The surface this binder covers is a greasy stretch of helix flanked by two strands, with short loops closing its edges. It belongs to the holo-[acyl-carrier-protein] synthase of Dehalococcoides mccartyi, the enzyme that attaches the phosphopantetheine arm to acyl carrier protein. The binder is a nanobody, a single antibody domain that reaches its target mostly through three loops. Structures and binding effects alike are computed here, not measured, and only experiments could confirm them.

Target sequence: MLYTGTDIIEIRRIKAAQARWGKRFLNRIFTPAELSLCKDRLPSLAARFAAKEAVIKALSLPKNQSYSEIETLNLPDGQPSVNLYGQALAKAITLGIKQISVSLSHCREYAIAMVVAQD
Starting binder sequence: QVQLVESGGGLVQAGDSLRLSCAASGRTSSIEFMAWFRQAPGKEREFVAAISWSDGSTYYADSVRGRFTISKDNAKNTVNLRMNSLKSEDTAIYYCAAVQQIRIPGSSILLILYYWGQGTQVTVSS

This is the structural model for those sequences.
């Protein structure tokens, strides 16, 4: 069985949320490792926000899912890699998921993530 | 390389309780979750319960919620499944699983690796 999720987000929505709520927004959504990786680059942050939404869709996670339990970092070659924690990992285990892949892309205005998981 | 040994299965009557135990040995420091799965004849293996090794949070399949309790003993590297109010549909081979996330060098794929025990039979007669 393949489980798929996709999300697209306007980068300006991330900029607006950061402007309104500052570090509280960033710390609630992103892990320290994601923030260290992305720093203040909005397209990188937006892509990782989209990745969290894509995983939530692929695994049918509840609407109150903690976003910090879905983490997207880089491999040494720069490719994105997803880590799961807590409830997100527990759901993957419930579904018998053995593999998860993520792909990210962005343009000037939008970021997109696609997730494929397989049992 | 994690070795898992289940115990505690057997034949019981509907309504009875039973306690399964699973002892983990080997390289246990990388385990993130322990879980119980079960497989009835002619059916696919299905999730029963899981426990996070780091913070002890528990997760249950809907079919067992309120009747089964998963718990762990970090000192003994064991996980237990207390099964109350057993029904005939709980009849299955119960498997303990240890779960870790790994990466293959050069690949962006996250692997969720399951180490399995041998299974222990639980039979609930009506």
């Amino acid at each position: 069985m393949l489980y798929t999720g996709t999300d697209i987000i306007e980068i300006r929505r991330i900029k607006a949320a950061q402007a309104r709520w500052g570090k509280r927004f960033l710390n609630r959504i992103f892990t320290p490792a994601e923030l260290s990786l992305c720093k203040d680059r909005l397209p990188s942050l937006a892509a990782r926000f989209a990745a969290k939404e894509a995983v939530i869709k692929a695994l049918s996670l509840p609407k109150n899912q903690s976003y910090s339990e879905i983490e997207t970092l880089n491999l040494p070659d720069g490719q994105p890699s997803v880590n799961l924690y807590g409830q997100a990992l527990a759901k993957a285990i419930t579904l018998g998921i053995k593999q998860i892949s993520v792909s990210l892309s962005h343009c000037r205005e939008y970021a997109i993530a696609m997730v494929v998981a397989q049992d | 390389q994690v070795q898992l040994v289940e115990s505690g299965g057997g034949l019981v009557q509907a309504g009875d309780s039973l306690r399964l135990s699973c002892a983990a040995s080997g390289r246990t420091s990388s385990i993130e979750f322990m879980a119980w799965f079960r497989q009835a004849p002619g059916k696919e293996r299905e999730f029963v319960a899981a426990i996070s090794w780091s913070d002890g949070s528990t997760y249950y399949a809907d079919s067992v919620r309120g009747r089964f309790t998963i718990s762990k003993d970090n000192a003994k590297n064991t996980v237990n499944l207390r099964m109350n109010s057993l029904k005939s549909e709980d009849t299955a081979i119960y498997y303990c699983a240890a779960v870790q996330q790994i990466r293959i060098p050069g690949s962006s794929i996250l692997l969720i690796l399951y180490y399995w025990g041998q299974g222990t039979q639980v039979t609930v007669s009506s």

Numbering runs sequentially along each chain, not by an antibody scheme. On the target, the helix presents Gln87, Leu89, Ala90, Ile93 and Thr94, while the strands contribute Leu75 and Gln79 to Leu84 on one side and Lys98 to Val102 on the other. In the starting model, the binder's Phe33 (first loop), Tyr59 (second loop), Phe37 and Phe47 (framework), and Val99 and Tyr114 (third loop) cover the helix. The long third loop also runs along the strands: Gln101 and Arg103 hydrogen-bond near Val82 to Leu84, and the backbones of Leu110 and Ile112 pair with those of the target's Ile100 and Lys98. This starting design is the first parent sequence; a mutation is carried forward only when it ranks higher than the current parent.

The first step is Ser107Thr, in the binder's third loop. It ranks level with the parent sequence, which stays in place. Ser107 makes only light contact with the target's Leu75; Thr107 keeps that and brushes Gln79 and Pro80 as well. The added methyl group is small and the contact loose, which probably explains why so little changes.

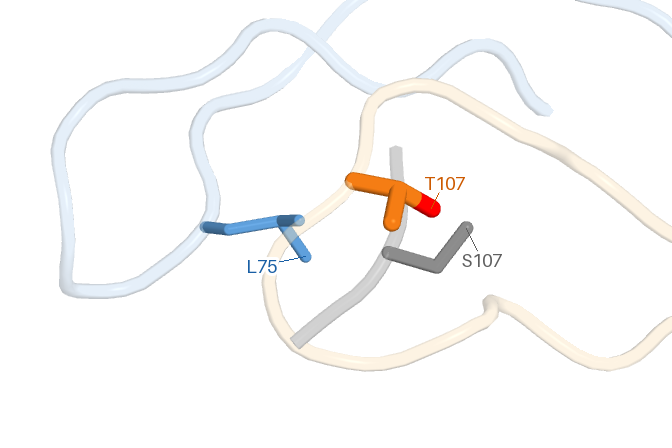
The Ser107Thr mutation, with the old side chain in gray, the new one in orange and the target's Leu75 in blue. In every panel, a dashed line is a polar contact in that particular model; the description keeps to bonds found in a majority of the models.

The next step is Leu111Asp, further along the same loop. It ranks higher, and Asp111 enters the parent sequence. Leu111 rests against the target's Gln99, a polar partner for a greasy side chain. Asp111 hydrogen-bonds to Gln99 instead, and the likely reason for the gain is this better match in polarity.

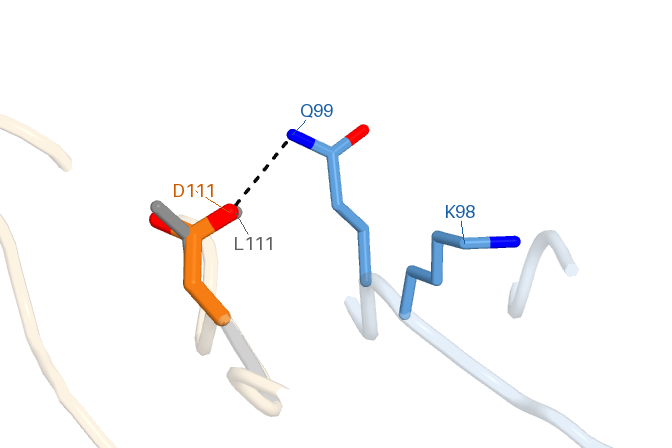
The Leu111Asp mutation beside the target's Lys98 and Gln99.

Position 107 comes up again, now as Ser107Leu. Predicted affinity decreases sharply, and the mutation is dropped. Despite its size, Leu107 touches the target's Leu75 no more firmly than Ser107 did. Nearby, the binder's Ser108 gives up its packing on Gln79 for a hydrogen bond to the backbone of Pro80. Perhaps a bulky greasy side chain that finds no real packing is a cost here, though the contacts alone hardly account for so large a drop.

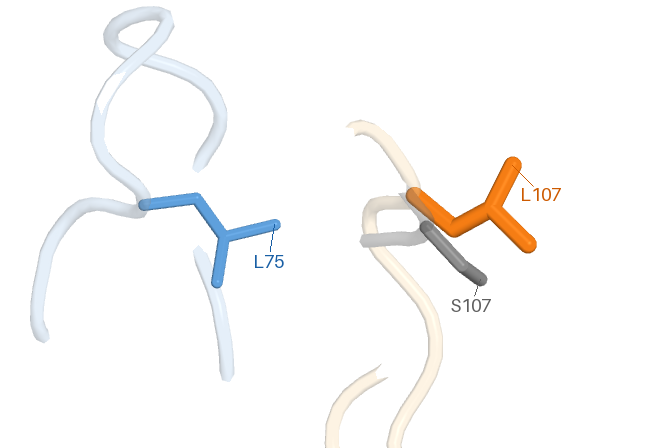
The Ser107Leu mutation near the target's Leu75.

Arg103Leu follows, at a position facing the target's strand from Ser81 to Asn83. This is far inferior by the score, so Arg103 stays. Arg103 packs on Leu75 and Ser81 and hydrogen-bonds to both the backbone of Val82 and Asn83. Leu103 keeps the packing but, having no polar group, loses both hydrogen bonds, which is the probable cause; Ser108 also comes away from Gln79.

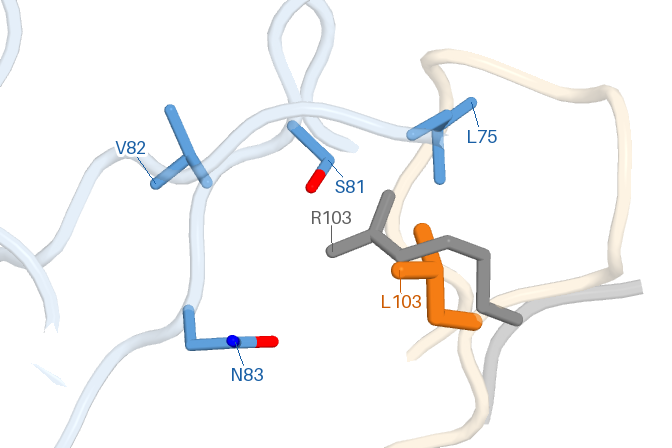
The Arg103Leu mutation with the target's Leu75, Ser81, Val82 and Asn83.

The same residue then changes differently, as Arg103Asn. The mutation is predicted to boost binding, and Asn103 joins the parent sequence. It still packs on the target's Leu75 and hydrogen-bonds to Ser81 and Asn83, giving up the bond to the backbone of Val82. Elsewhere, Ser108 gains a hydrogen bond to the backbone of Val102 but leaves Gln79, and the binder's Glu32 loses its packing on Leu89. A compact, uncharged polar side chain seems to suit this polar stretch.

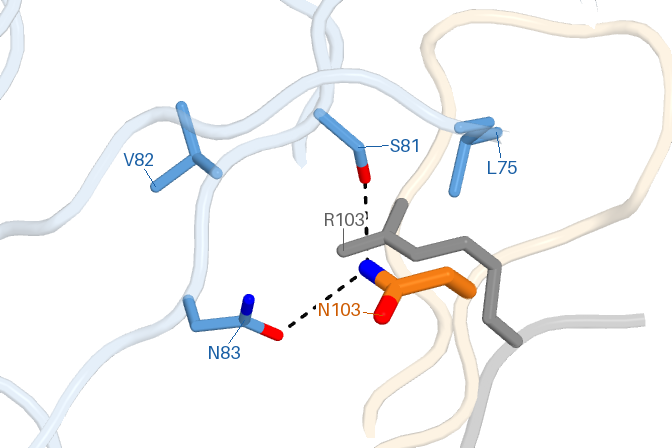
The Arg103Asn mutation with the target's Leu75, Ser81, Val82 and Asn83.

In the second loop, the step is Tyr59Leu. It ranks far lower than the parent sequence and is not kept. Tyr59 lies over the target's Gln87 and Ala90; Leu59 holds on to Ala90 and reaches Thr94, but leaves Gln87 uncovered. Glu32 returns to Leu89 and Leu110 packs on Ile100, yet neither makes up the difference. The loss of the broad aromatic ring is the likeliest reason.

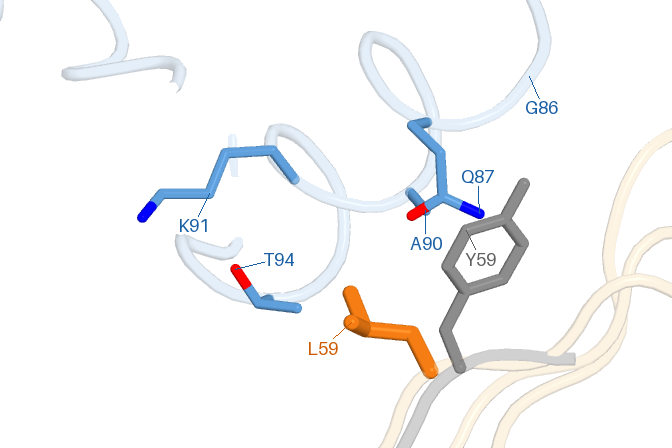
The Tyr59Leu mutation with the target's Gly86, Gln87, Ala90, Lys91 and Thr94.

Three mutations arrive together next: Phe33Tyr/Val99Thr/Ile109Tyr. Predicted affinity decreases greatly, and all three are discarded. Tyr33 gains a hydrogen bond to the backbone of the target's Gly86 but loses its packing on Ala90. Thr99 still meets Ile93, and Tyr109 adds Ser101 to the existing contact with Gln99. Leu110 also gains packing on Ile100, whereas Phe47 withdraws from Ile93 and Ser108 loses its bond to the backbone of Val102. Added polarity against the greasy helix may be to blame, but the step cannot say which mutation does the damage.

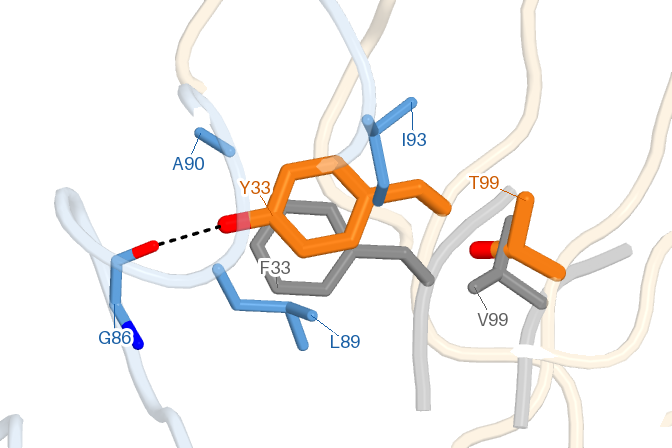
The Phe33Tyr and Val99Thr mutations with the target's Gly86, Leu89, Ala90 and Ile93.

Glu32Thr, in the first loop, is the following step. It is inferior by the score, and Glu32 remains. Glu32 touches the target's Leu84 and Leu89 only lightly, and Thr32 keeps just the contact with Leu89. The binder's Gln101 also stops packing on Leu84. A shorter side chain covering less surface fits the result, though such faint contacts explain it only in part.

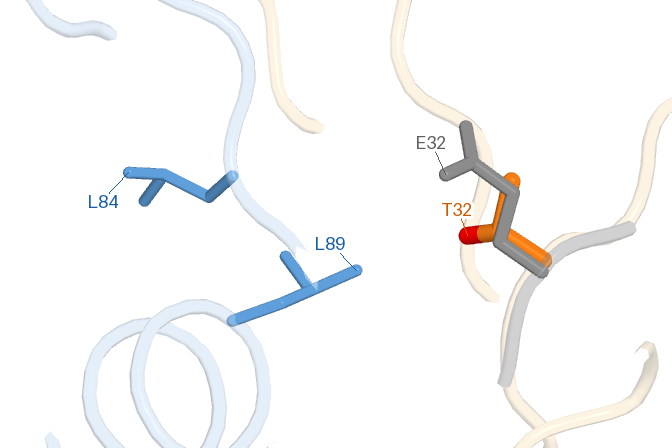
The Glu32Thr mutation near the target's Leu84 and Leu89.

The next change is Phe33Asn, also in the first loop. Binding is predicted to diminish severely, and the parent sequence stands. Phe33 spreads over the target's Gly86, Leu89, Ala90 and Ile93, while Asn33 reaches only Leu89 and Ile93. There are small compensations, with Tyr59 meeting Gly86 and Leu110 packing on Ile100. Asn103 trades its bond to Asn83 for one to the backbone of Val82, and Tyr114 leaves Lys98. A small polar side chain is presumably a poor substitute for an aromatic ring on this greasy patch.

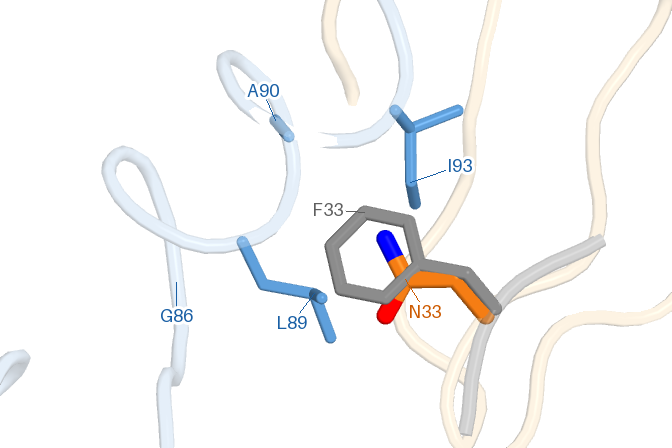
The Phe33Asn mutation with the target's Gly86, Leu89, Ala90 and Ile93.

At the outer part of the third loop, the step is Gly106Pro. It ranks far below the parent sequence and goes no further. Gly106 sits lightly against the target's Asp77; Pro106 does the same and grazes Leu75 too. Leu110 gains packing on Ile100, but Ser108 loses its hydrogen bond to the backbone of Val102. Proline is bulkier and stiffer than glycine, so it may disturb the loop, but the contacts show little that would explain the size of the fall.

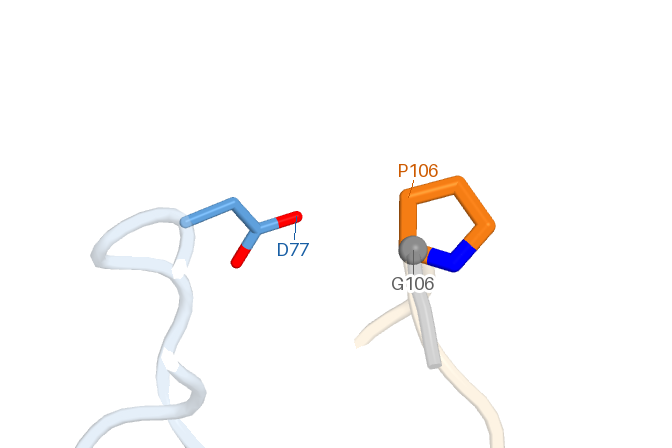
The Gly106Pro mutation near the target's Asp77.

Another combined step is Ser107Thr/Asp111Arg/Leu113Thr. It ranks higher, and all three mutations enter the parent sequence. Thr107 keeps the light contacts of Ser107 with the target's Leu75, Asp77, Gln79 and Pro80. Arg111 gives up the hydrogen bond to Gln99 and only skims Lys98 and Gln99, while residue 113 has no lasting contact with the target either way. Asn103 adds a hydrogen bond to the backbone of Val82, which may help. Arg111 lies near a lysine of like charge, so attraction between those two cannot be the reason, and the gain cannot be assigned to any one mutation.

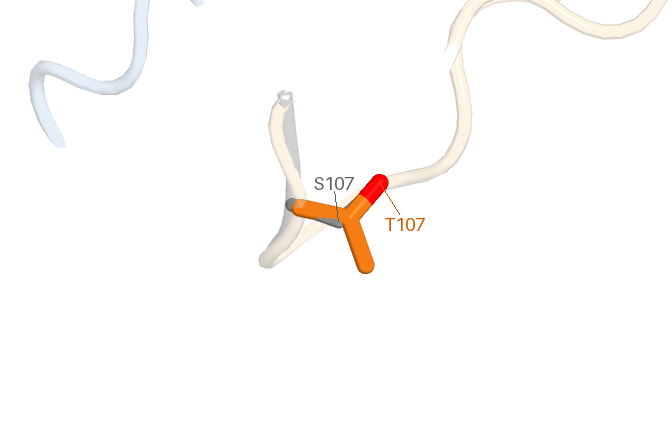
The Ser107Thr mutation, with no target residue close enough to be drawn.

The loop changes again with Gly106Ser/Thr107Ser/Arg111His. Predicted affinity decreases, and the parent sequence is unchanged. The backbone of Gly106 had been hydrogen-bonded to the target's Asp77; Ser106 has no steady contact at all. Ser107 keeps only a light touch on Leu75, and Asn103 loses its bond to the backbone of Val82. His111 does pack on Gln99, but that apparently doesn't repay the lost polar contacts. The three effects cannot be separated.

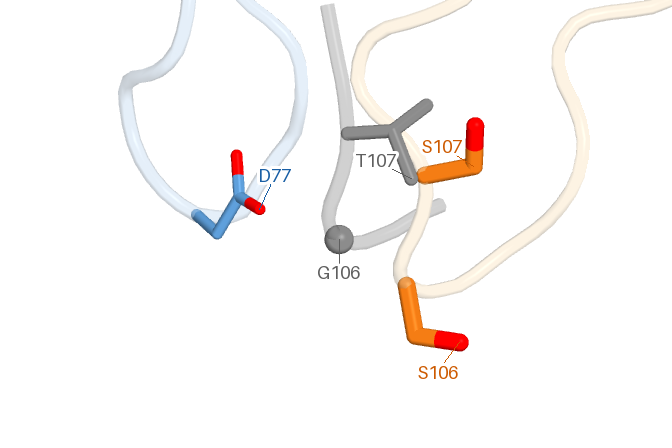
The Thr107Ser and Gly106Ser mutations near the target's Asp77.

Tyr59Ser returns to the second loop. It ranks lower, and Tyr59 is retained. The tyrosine's packing on the target's Gln87 and Ala90 shrinks to a faint contact with Ala90. Serine is too small to cover what the ring covered, which is probably the reason.

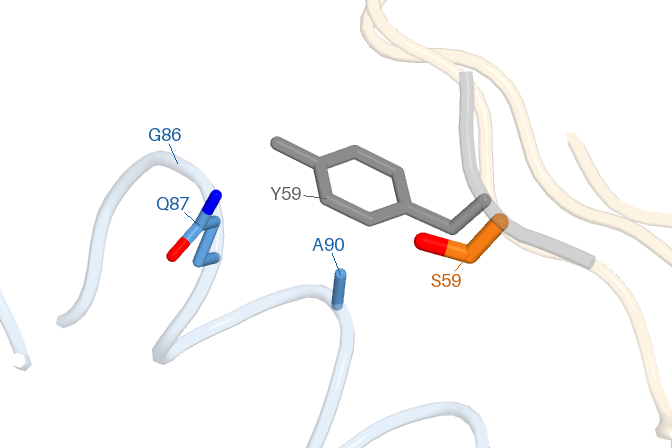
The Tyr59Ser mutation with the target's Gly86, Gln87 and Ala90.

Phe33Tyr/Leu110Lys/Tyr114Asn comes as a set. Together these mutations are predicted to diminish binding, and none is kept. Lys110 looks well placed: it hydrogen-bonds to the target's Ser81, Asn83 and the backbone of Val82, packs on Ile100 and preserves the backbone pairing there. Tyr33, however, contacts Tyr85 and Leu89 and no longer Ala90 or Ile93. Asn114 holds only Ile93, losing Gly96, Ile97 and Lys98 along with the hydrogen bond to the backbone of Ile97. Phe47 shifts from Ile93 and Thr94 to Gln87 and Ala90, and Tyr59 swaps Gln87 for Glu69. Lost aromatic cover at 114 may outweigh the new polar contacts, but the set gives no proof of that.

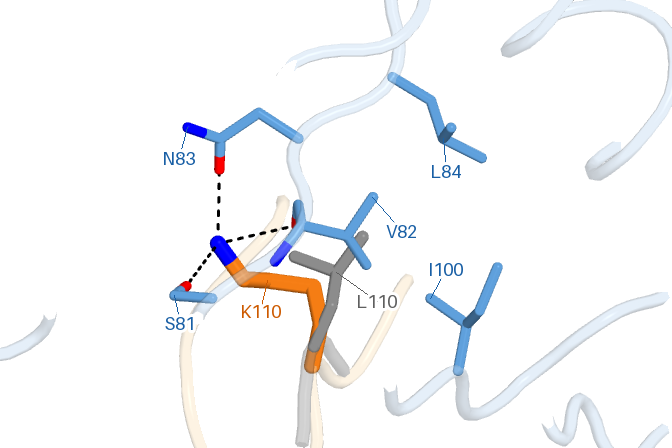
The Leu110Lys mutation with the target's Ser81, Val82, Asn83, Leu84 and Ile100.

Position 32 is now changed by Glu32Tyr. The result is far inferior by the score, and Glu32 stays. Tyr32 keeps the packing on the target's Leu89 and adds Tyr85, so its own contacts grow. The losses lie elsewhere: Asn103 drops its hydrogen bonds to Asn83 and the backbone of Val82, and Tyr114 leaves Gly96. The larger side chain may push the binder out of its best fit.

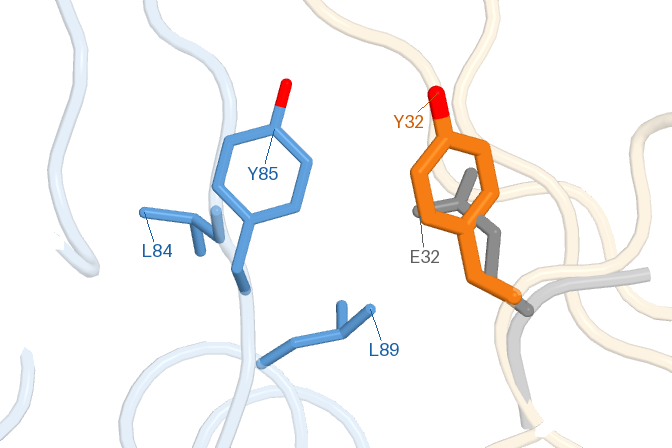
The Glu32Tyr mutation with the target's Leu84, Tyr85 and Leu89.

Ile109Met, in the third loop, is the next step. It scores on a par with the parent sequence, so the isoleucine is kept. Both side chains pack on the target's Gln99, and Ser108 gains a backbone-to-backbone hydrogen bond with Val102. The two residues are similar in size and greasiness, which fits the near-identical ranking.

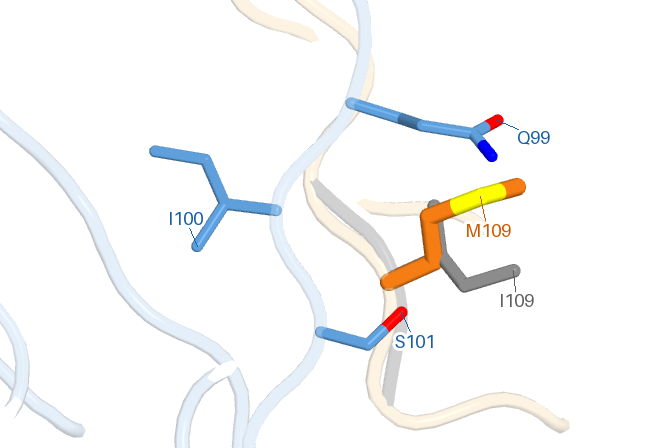
The Ile109Met mutation with the target's Gln99, Ile100 and Ser101.

Tyr114Leu alters the end of the third loop. Predicted affinity decreases markedly, and Tyr114 remains. It packs on the target's Ile93, Gly96, Ile97 and Lys98 and hydrogen-bonds to the backbone of Ile97; Leu114 keeps only Ile93. Around it, Phe47 exchanges Ile93 and Thr94 for Ala90, Phe33 leaves Ala90, Tyr59 picks up Gly86 and Val99 picks up Leu89. Leucine has neither the ring nor the hydroxyl group, and that double loss is the likely reason.

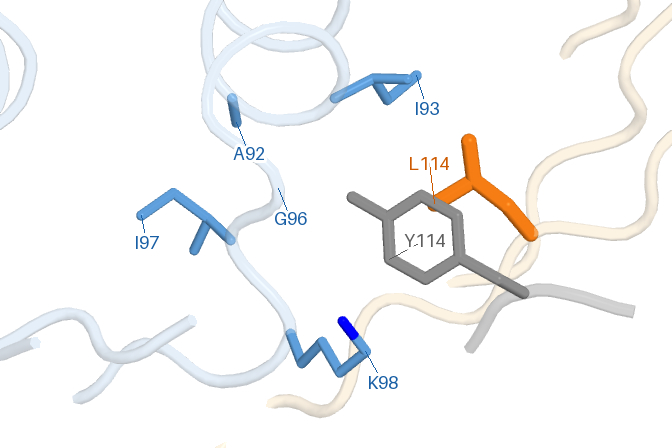
The Tyr114Leu mutation with the target's Ala92, Ile93, Gly96, Ile97 and Lys98.

The best design overall is therefore the parent sequence formed by Ser107Thr/Asp111Arg/Leu113Thr. Relative to the start it carries Arg103Asn, Ser107Thr, Leu111Arg and Leu113Thr. It ranks far higher than the starting design, and its interface is modelled with confidence.

Final binder sequence: QVQLVESGGGLVQAGDSLRLSCAASGRTSSIEFMAWFRQAPGKEREFVAAISWSDGSTYYADSVRGRFTISKDNAKNTVNLRMNSLKSEDTAIYYCAAVQQINIPGTSILRITYYWGQGTQVTVSS

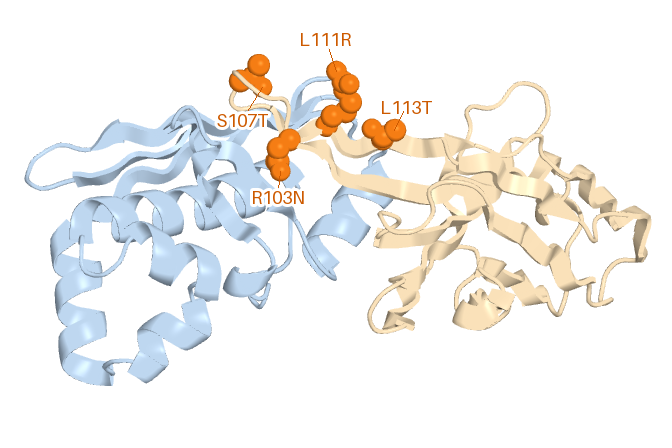
The whole final complex, with the target in pale blue, the binder in pale orange and the side chains that differ from the start as orange spheres.

What the predictions favor for this target is an aromatic cover over the helix and a polar, well-fitted loop along the strands. Over Leu89, Ala90 and Ile93, position 33 wants phenylalanine: asparagine alone costs a great deal, and tyrosine appears only in losing combinations. Position 59 wants tyrosine over Gln87 and Ala90, since neither leucine nor serine replaces it. Position 114 also wants tyrosine, which joins ring packing to a hydrogen bond with the backbone of Ile97. Phe37 and Phe47 support the same patch but are never tested.

Along the strands, position 103 needs a side chain that can hydrogen-bond around Ser81 to Asn83; asparagine is favored over arginine, and leucine is to be avoided. Position 111 accepts polar side chains beside Gln99: aspartate improves on leucine by itself, while arginine's benefit and histidine's shortfall are seen only in combinations. Position 109 takes isoleucine or methionine equally well. The backbone pairing of residues 110 and 112 with Ile100 and Lys98 is worth preserving, although no step tests it directly.

At the loop's outer edge, small residues are the safer choice. Serine and threonine are nearly equivalent at 107, but leucine is poor. Glycine at 106 is preferred to proline, and probably to serine, though serine is tried only alongside other changes. Glutamate at 32 outranks both threonine and tyrosine, a reminder that a side chain can gain contacts of its own while the interface as a whole is predicted to weaken.